The starting design was a 63-residue minibinder with a helix and three strands, set against a type VII secretion system-associated protein from Streptomyces. All structures and binding effects described here were computed, and none was measured.

Target sequence: MTVPSEVPGTTQSVDGLAVGQLTGFRGSDEIPVPPEAVLIAARTAPDHWFYLTDPSWRGANPAPSWAVLGRWRSDAAGEIVEWEENEAYRPSPEALGWPEPADALDTAIRRAATGSGPVEEVPRLLARTELVVLLGPEGEPAVTTAPDDSPAVAVFTMSPDLAGVELPDHETMSASDLLSRLPADAYQLLCLSPTAPVSMIVTVSDLREALGDEDARVPTRSR

Starting binder: MTKEEEEEIIEELKKRFPDFDPDNSKDPNFKLYGIEYELPDGKKVFYIFFYLNGKLKYYEIEL

Co-folded model of the target and the binder:
């Protein structure tokens, strides 16, 4: 186990690994401005590494590798002189500056697309959320080509962030109404997040199943 | 999208959206920039532009 020979300071252990021995860090010509707390700490901890964690991390120290953005190095005088980016870092939505999700469907799309939530939640919420659907020249739902080359209808939820965008001809409709207007069962939905650069493809079959489950859950009205 | 089409669309985005800057790779906030564009054959496409990791990306939605 080797501590870098030119670091006479402290080696910190993280789950059996010394902090200075973590791999995946890459030097950078640009040093991000350290928080004031890091600058203060560096003055009393020369020849030391200071780790920056993702703002969304709320767990115990030390943070897991995917939550560490990088690290600063102090020199013998307590000055910050180096920054190394962590190649294993997976930035959170908060670190990326993404606005809050527009609604529950947008939240579900984000979570599914980033691997932090169940993909099955997306069709469930599609079944109970009003959808913005772009229209073609005859007032029909516009059909586009999804990334997998399949025919798809792009759908969004309306959000304040989209209000500043002049949408082409569009209509707000339920998922049930949308399906009744589609000419073929082979179409898919391309579900776009209005607040993040993520999307999900949902099959018509999955949406029909979710609509069936929603109907079974909703009590029959007294007539 | 051709490079000529891209340049034309970017110029129109600059006119419509004062905060749109295709060279600003350091903008920390996510925003969508939507524009309808008519192809030479008369078909229309809706482009949605956004920054991801300092690079300009887009969705293309045929109308």

The binder met the target mainly through hydrophobic side chains. Its F30, L32, F50 and L52 covered the target's P194–P197 loop, with F30 also reaching target W98. On the binder's third strand, Y59 lay against target L192, and I61 against target L134, T144 and A154. Binder F46 touched target L134, V165, L167 and P168, and the terminal L63 also met P168.

## Mutant 1: F50M/Y59K

F50M/Y59K was far inferior to the starting design by the score. Binder F50 had rested on target P197 and Y59 on target L192, but the mutant could not be placed reliably. Losing two rings from nonpolar surfaces, and putting a charge on one of them, was a plausible cause. The starting design remained the current lead.

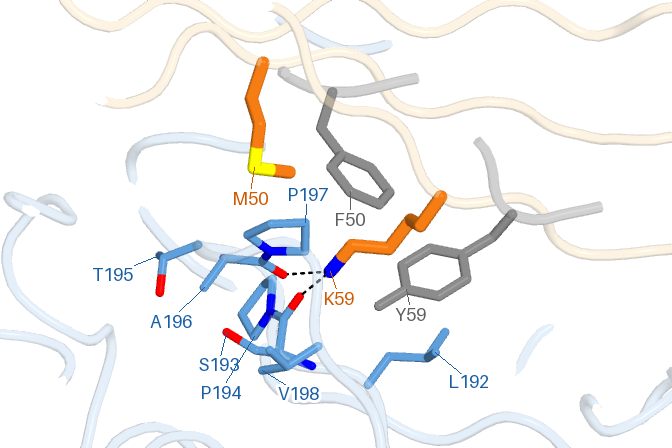
Y59K and F50M beside target L192–V198, with old side chains in gray, new ones in orange and target residues in blue. The close-ups each come from a single predicted structure, whose polar contacts are dashed; the description keeps to bonds found in a majority of the models.

## Mutant 2: L32F/E60K

L32F/E60K was predicted to bind about as tightly as the current lead and was not kept. On the binder's first strand, F32 retained leucine's contact with target P194 and added T195. Binder E60 had only grazed target T144, whereas K60 formed a backbone hydrogen bond to it. These additions brought no net benefit.

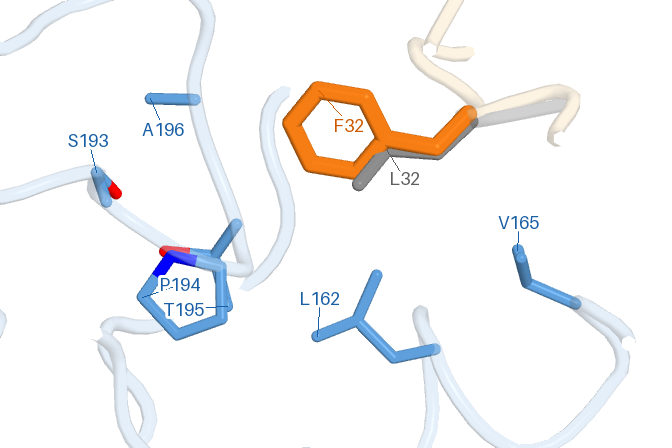
L32F near target L162, V165 and S193–A196.

## Mutant 3: F30L/N53S

F30L/N53S was expected to reduce affinity sharply and was dropped. No trustworthy binding arrangement emerged. Binder F30 had spanned target W98 and T195–P197, while loop residue N53 had no lasting contact. The likelier culprit was therefore F30L, since leucine offers less surface to bridge two target loops, though it was not tested alone.

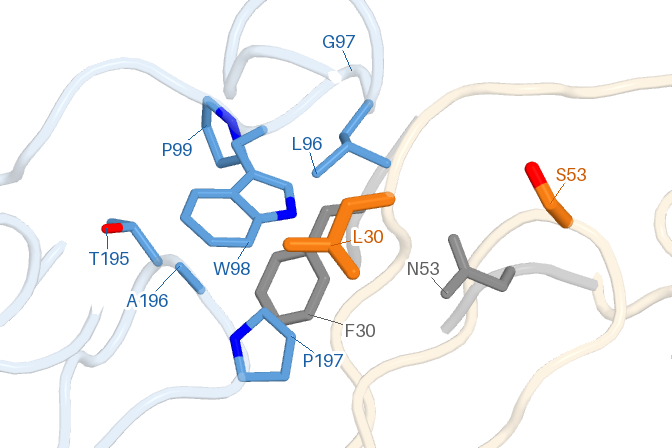
F30L and N53S with target L96–P99 and T195–P197.

## Mutant 4: L63F

L63F was predicted to bind much more weakly and was discarded. The binder's last residue had touched target P168, and with phenylalanine there the complex could not be modelled with confidence. Both side chains are hydrophobic, so the ring's size or shape may have been the problem.

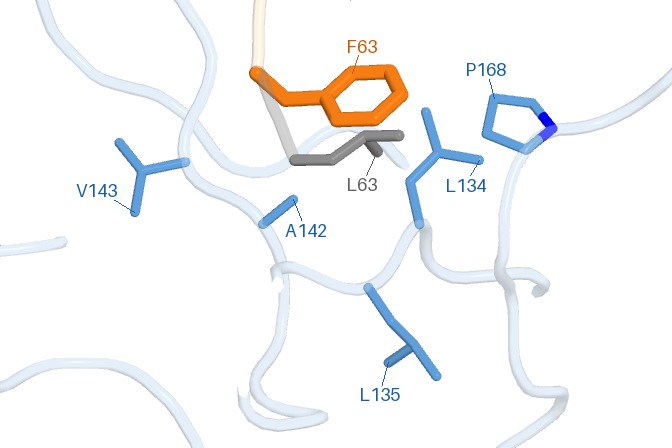
L63F among target L134, L135, A142, V143 and P168.

## Mutant 5: E6R/D23E

E6R/D23E left expected affinity essentially unchanged and was not adopted. Neither position, one in the binder's helix and one in a loop, engaged the target consistently before or after. That probably explained why even a charge reversal made so little difference.

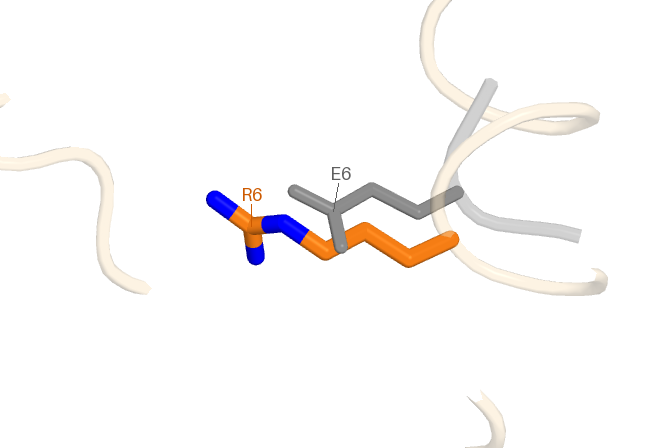
E6R, with no target residue near enough to be drawn.

## Mutant 6: I48F

I48F was predicted to bind more tightly and became the current lead. The isoleucine, on the binder's second strand, had made no persistent contact, but phenylalanine reached target F156, L167 and L192. The longer side chain apparently filled unused hydrophobic space.

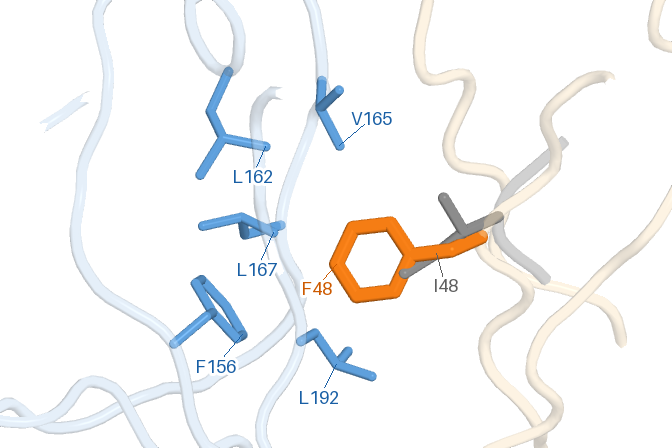
I48F facing target F156, L162, V165, L167 and L192.

## Mutant 7: F50M

F50M alone was inferior to the current lead by the score and was set aside. Methionine still touched target P197, and binder E36 gained a contact with target P168, so the contacts did not explain the decline. A flat aromatic ring may simply fit against proline better than a flexible chain does.

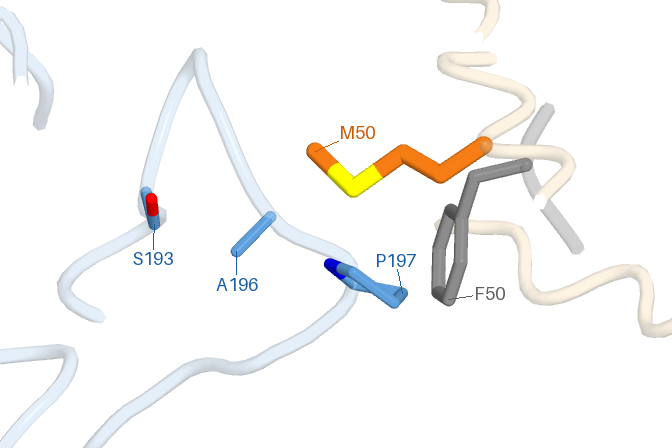
F50M beside target S193, A196 and P197.

## Mutant 8: F46L/E62P

With F46L/E62P, predicted binding was much weaker, and the current lead stayed. The mutant found no dependable position on the target. Binder F46 had covered target L134, L167 and P168, and E62 had shared a backbone hydrogen bond with target V143. Leucine offers less surface, and proline lacks a backbone NH and suits strands poorly, so either could have done harm.

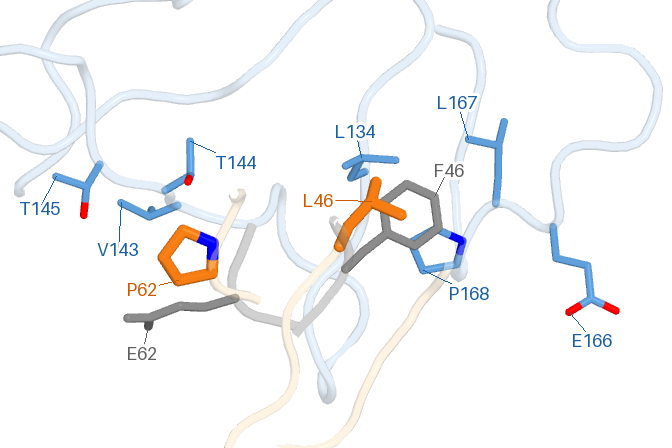
F46L and E62P near target L134, V143–T145 and E166–P168.

## Mutant 9: N29F/E62K

N29F/E62K was level with the current lead by the score and was not retained. In a binder loop, F29 settled against target G97, which asparagine had only brushed. Binder K62 preserved the backbone hydrogen bond with target V143, as might be expected of a bond that does not involve the side chain.

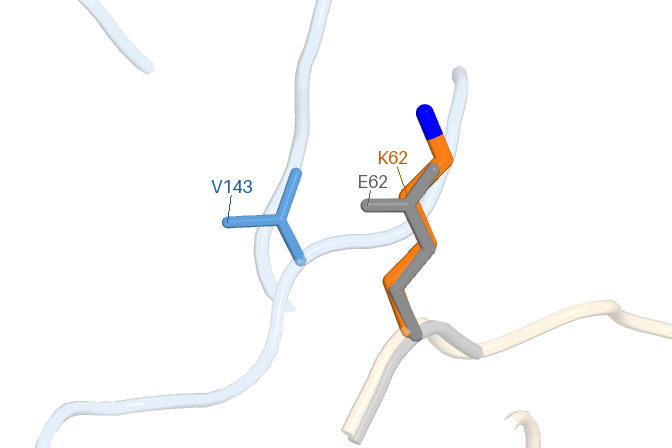
E62K next to target V143.

## Mutant 10: F46L

F46L by itself was expected to reduce affinity greatly and was rejected. Again the binder could not be placed reliably, so this mutation was enough to account for mutant 8's result. The patch formed by target L134, L167 and P168 seemed to need phenylalanine's broad nonpolar face.

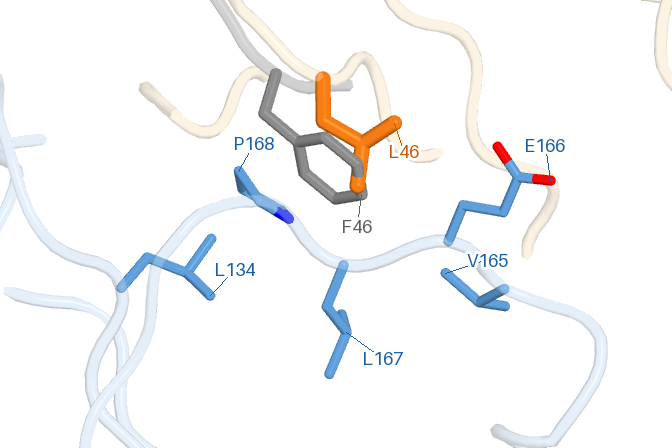
F46L laid onto the earlier design's pose, with target L134 and V165–P168.

## Mutant 11: G34M/E60T

G34M/E60T scored as far inferior and was not carried forward. Binder G34 had scarcely met target V165, whereas methionine reached target E166 and L167. T60 lost the backbone hydrogen bond to target T144.

The binder also moved. Its residues 61–63 gained contacts around target A142 and T144, but F46 left target L134 and L167, and R16 lost a salt bridge to target E166. The methionine may have wedged the surfaces apart, although the two mutations were not separated.

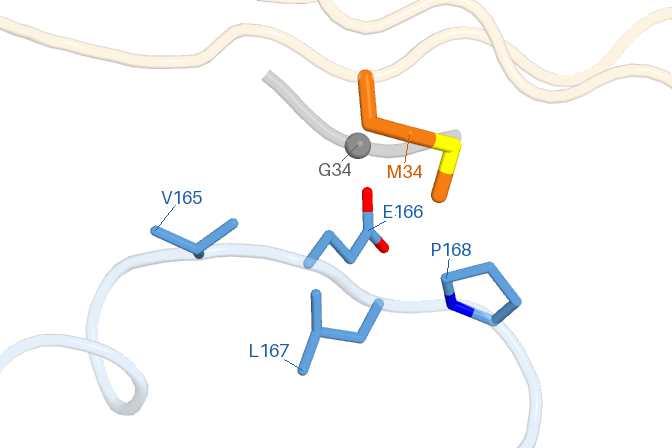
G34M against target V165–P168.

## Mutant 12: R16Q/N29F

No real change in affinity was expected from R16Q/N29F, and the current lead stood. Glutamine removed the salt bridge between the binder's helix and target E166, while F29, like asparagine, only skimmed target G97 this time. The salt bridge thus appeared to contribute little.

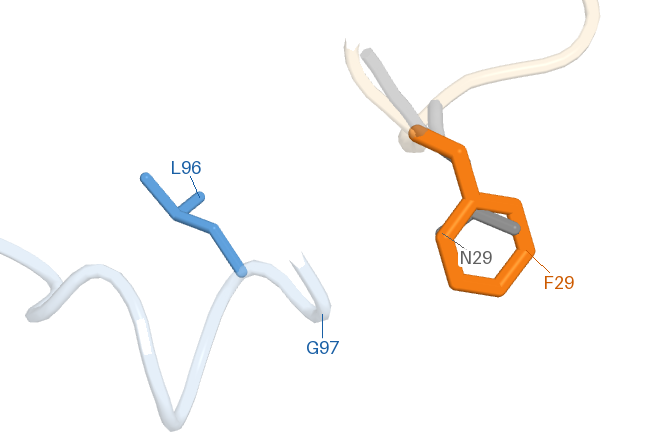
N29F near target L96 and G97.

## Mutant 13: L32M/L52H

L32M/L52H was superior by the score and took over as the current lead. Binder L32 had by now been touching target L162, and methionine kept that contact while adding P194. Binder H52 lay against target P197, as leucine had. Methionine's longer, flexible chain may have helped it span both residues, but neither mutation could be credited alone.

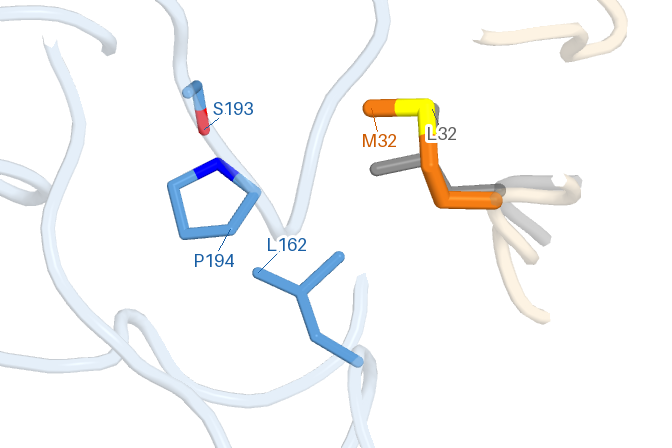
L32M with target L162, S193 and P194.

## Mutant 14: F46Y

F46Y was predicted to bind far more weakly and was abandoned. Tyrosine kept target L167 and P168, and it both touched E166 and hydrogen-bonded to its backbone, but it gave up L134. Binder M32 also lost target L162, and F48 lost target L167. Accommodating the hydroxyl probably disturbed more hydrophobic packing than the new bond was worth.

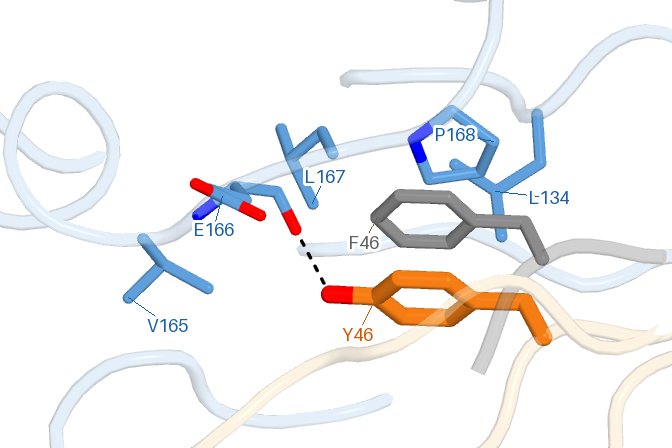
F46Y beside target L134 and V165–P168.

## Mutant 15: F17Y/K57T

F17Y/K57T was expected to enhance affinity and became the current lead. Binder F17, in a loop, had made only glancing contact with target G164. Tyrosine lay against target E166 and hydrogen-bonded to its backbone. On the binder's third strand, T57 met target Q21, where lysine had held no regular contact.

The binder settled in a different position, bringing M1 and E6 onto target L22 and I10 onto target F25. In exchange, F30 lost target A196, and F48 lost target F156 and L167. The gain may have come from this added surface as much as from either new side chain.

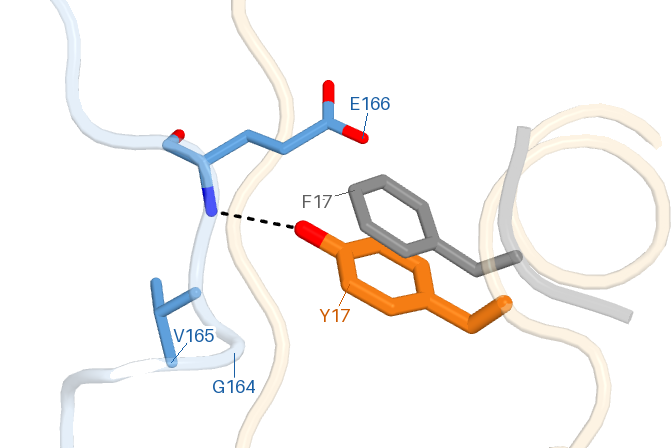
F17Y alongside target G164–E166.

## Mutant 16: F50K/Y59H

F50K/Y59H was much inferior by the score and was dropped. Binder F50 had covered target T195–P197, and lysine kept only P197 of these while hydrogen-bonding to the backbone of S193 and A196. Binder Y59 had touched target L192, P197 and V198 and bonded to the backbone of S193, A196 and V198. The shorter histidine retained just L192.

The binder moved and, despite new contacts from F30, M32 and F48, its M1, E6 and I10 left target L22 and F25. The lysine's hydrogen bonds apparently could not replace what the two original rings had supplied.

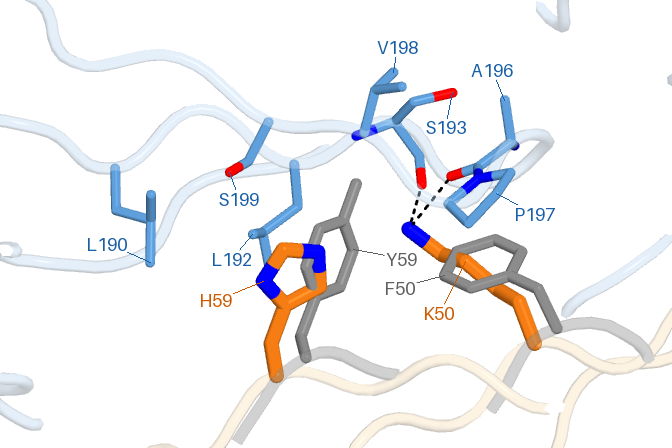
Y59H and F50K around target L190, L192, S193 and A196–S199.

## Mutant 17: I10L/F50W

Weaker binding was predicted for I10L/F50W, so the current lead was retained. In the binder's helix, L10 lost isoleucine's contacts with target L22 and F25, and binder M1, E6 and F20 also came away from those residues. W50 kept target A196 and P197 but not T195. New contacts from binder M32 to target P194 and from Y59 to target S199 did not compensate. Either change in side-chain shape could have been responsible.

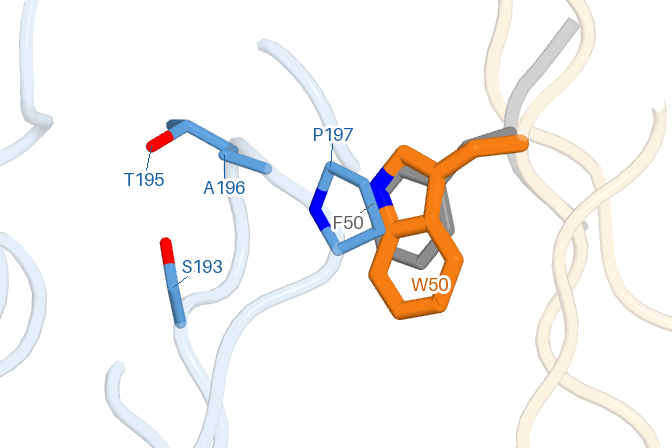
F50W next to target S193 and T195–P197.

## Mutant 18: F50M

On this background, F50M was expected to reduce affinity severely and was not kept. Methionine held target A196 and P197 but lost T195. Binder F30, Y59 and E60 gained contacts, while M1, I10 and F20 lost theirs with target L22 and F25. This suggested that F50 helped to set the position of the whole binder.

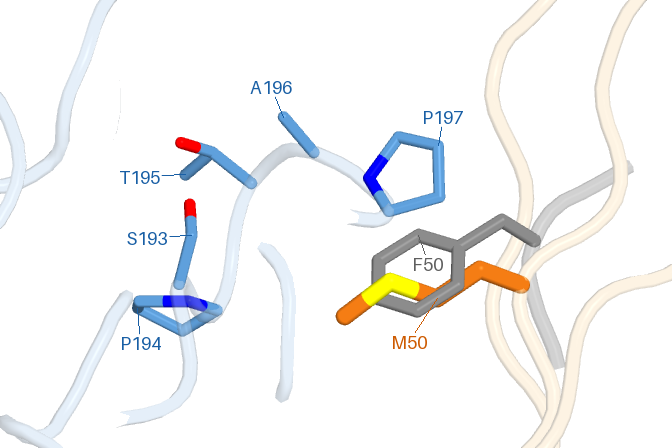
F50M against target S193–P197.

## What the predictions favored

The best design overall was mutant 15, which carried F17Y/L32M/I48F/L52H/K57T. It was predicted to bind much more tightly than the starting design, and its interface was modelled with confidence.

Final binder: MTKEEEEEIIEELKKRYPDFDPDNSKDPNFKMYGIEYELPDGKKVFYFFFYHNGKLTYYEIEL

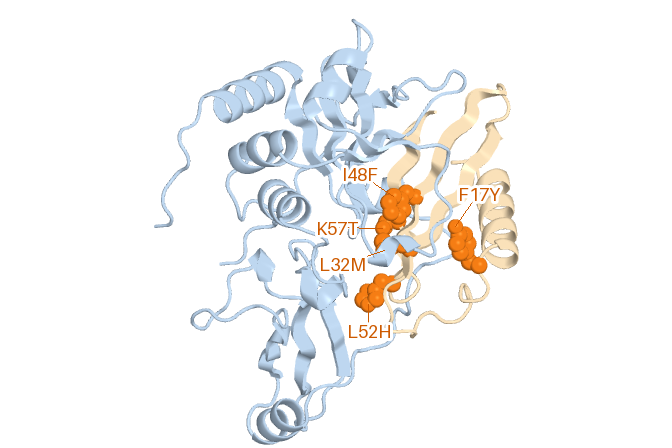
The whole final complex, with the target in pale blue, the binder in pale orange and side chains that differ from the start as orange spheres.

The predictions favored phenylalanine at binder position 46, against target L134, L167 and P168, and at 50, against target T195–P197. They also favored phenylalanine over isoleucine at 48, which ended up on target L162 and P194, and leucine over phenylalanine at 63. Binder F30, bridging target G97–P99 and T195, and Y59, combining packing with hydrogen bonds around target L192–V198, looked important too, though neither was mutated alone. Binder I61 stayed on target L134, T144 and A154 and was never varied.

Around this core, the predictions favored M32 together with H52, which finally bonded to the backbone of target L96, and Y17 together with T57. In the final model, the binder's helix and third strand also engaged target G20–F25, with I10 providing hydrophobic contact and L56 and Y58 forming backbone hydrogen bonds.

The changes to avoid were replacing F46 or F50, even with similar side chains, enlarging L63, and possibly adding bulk at G34. The charge changes tried at binder positions 6, 16 and 62 made little difference on their backgrounds, and new hydrogen bonds did not rescue mutants that lost hydrophobic packing.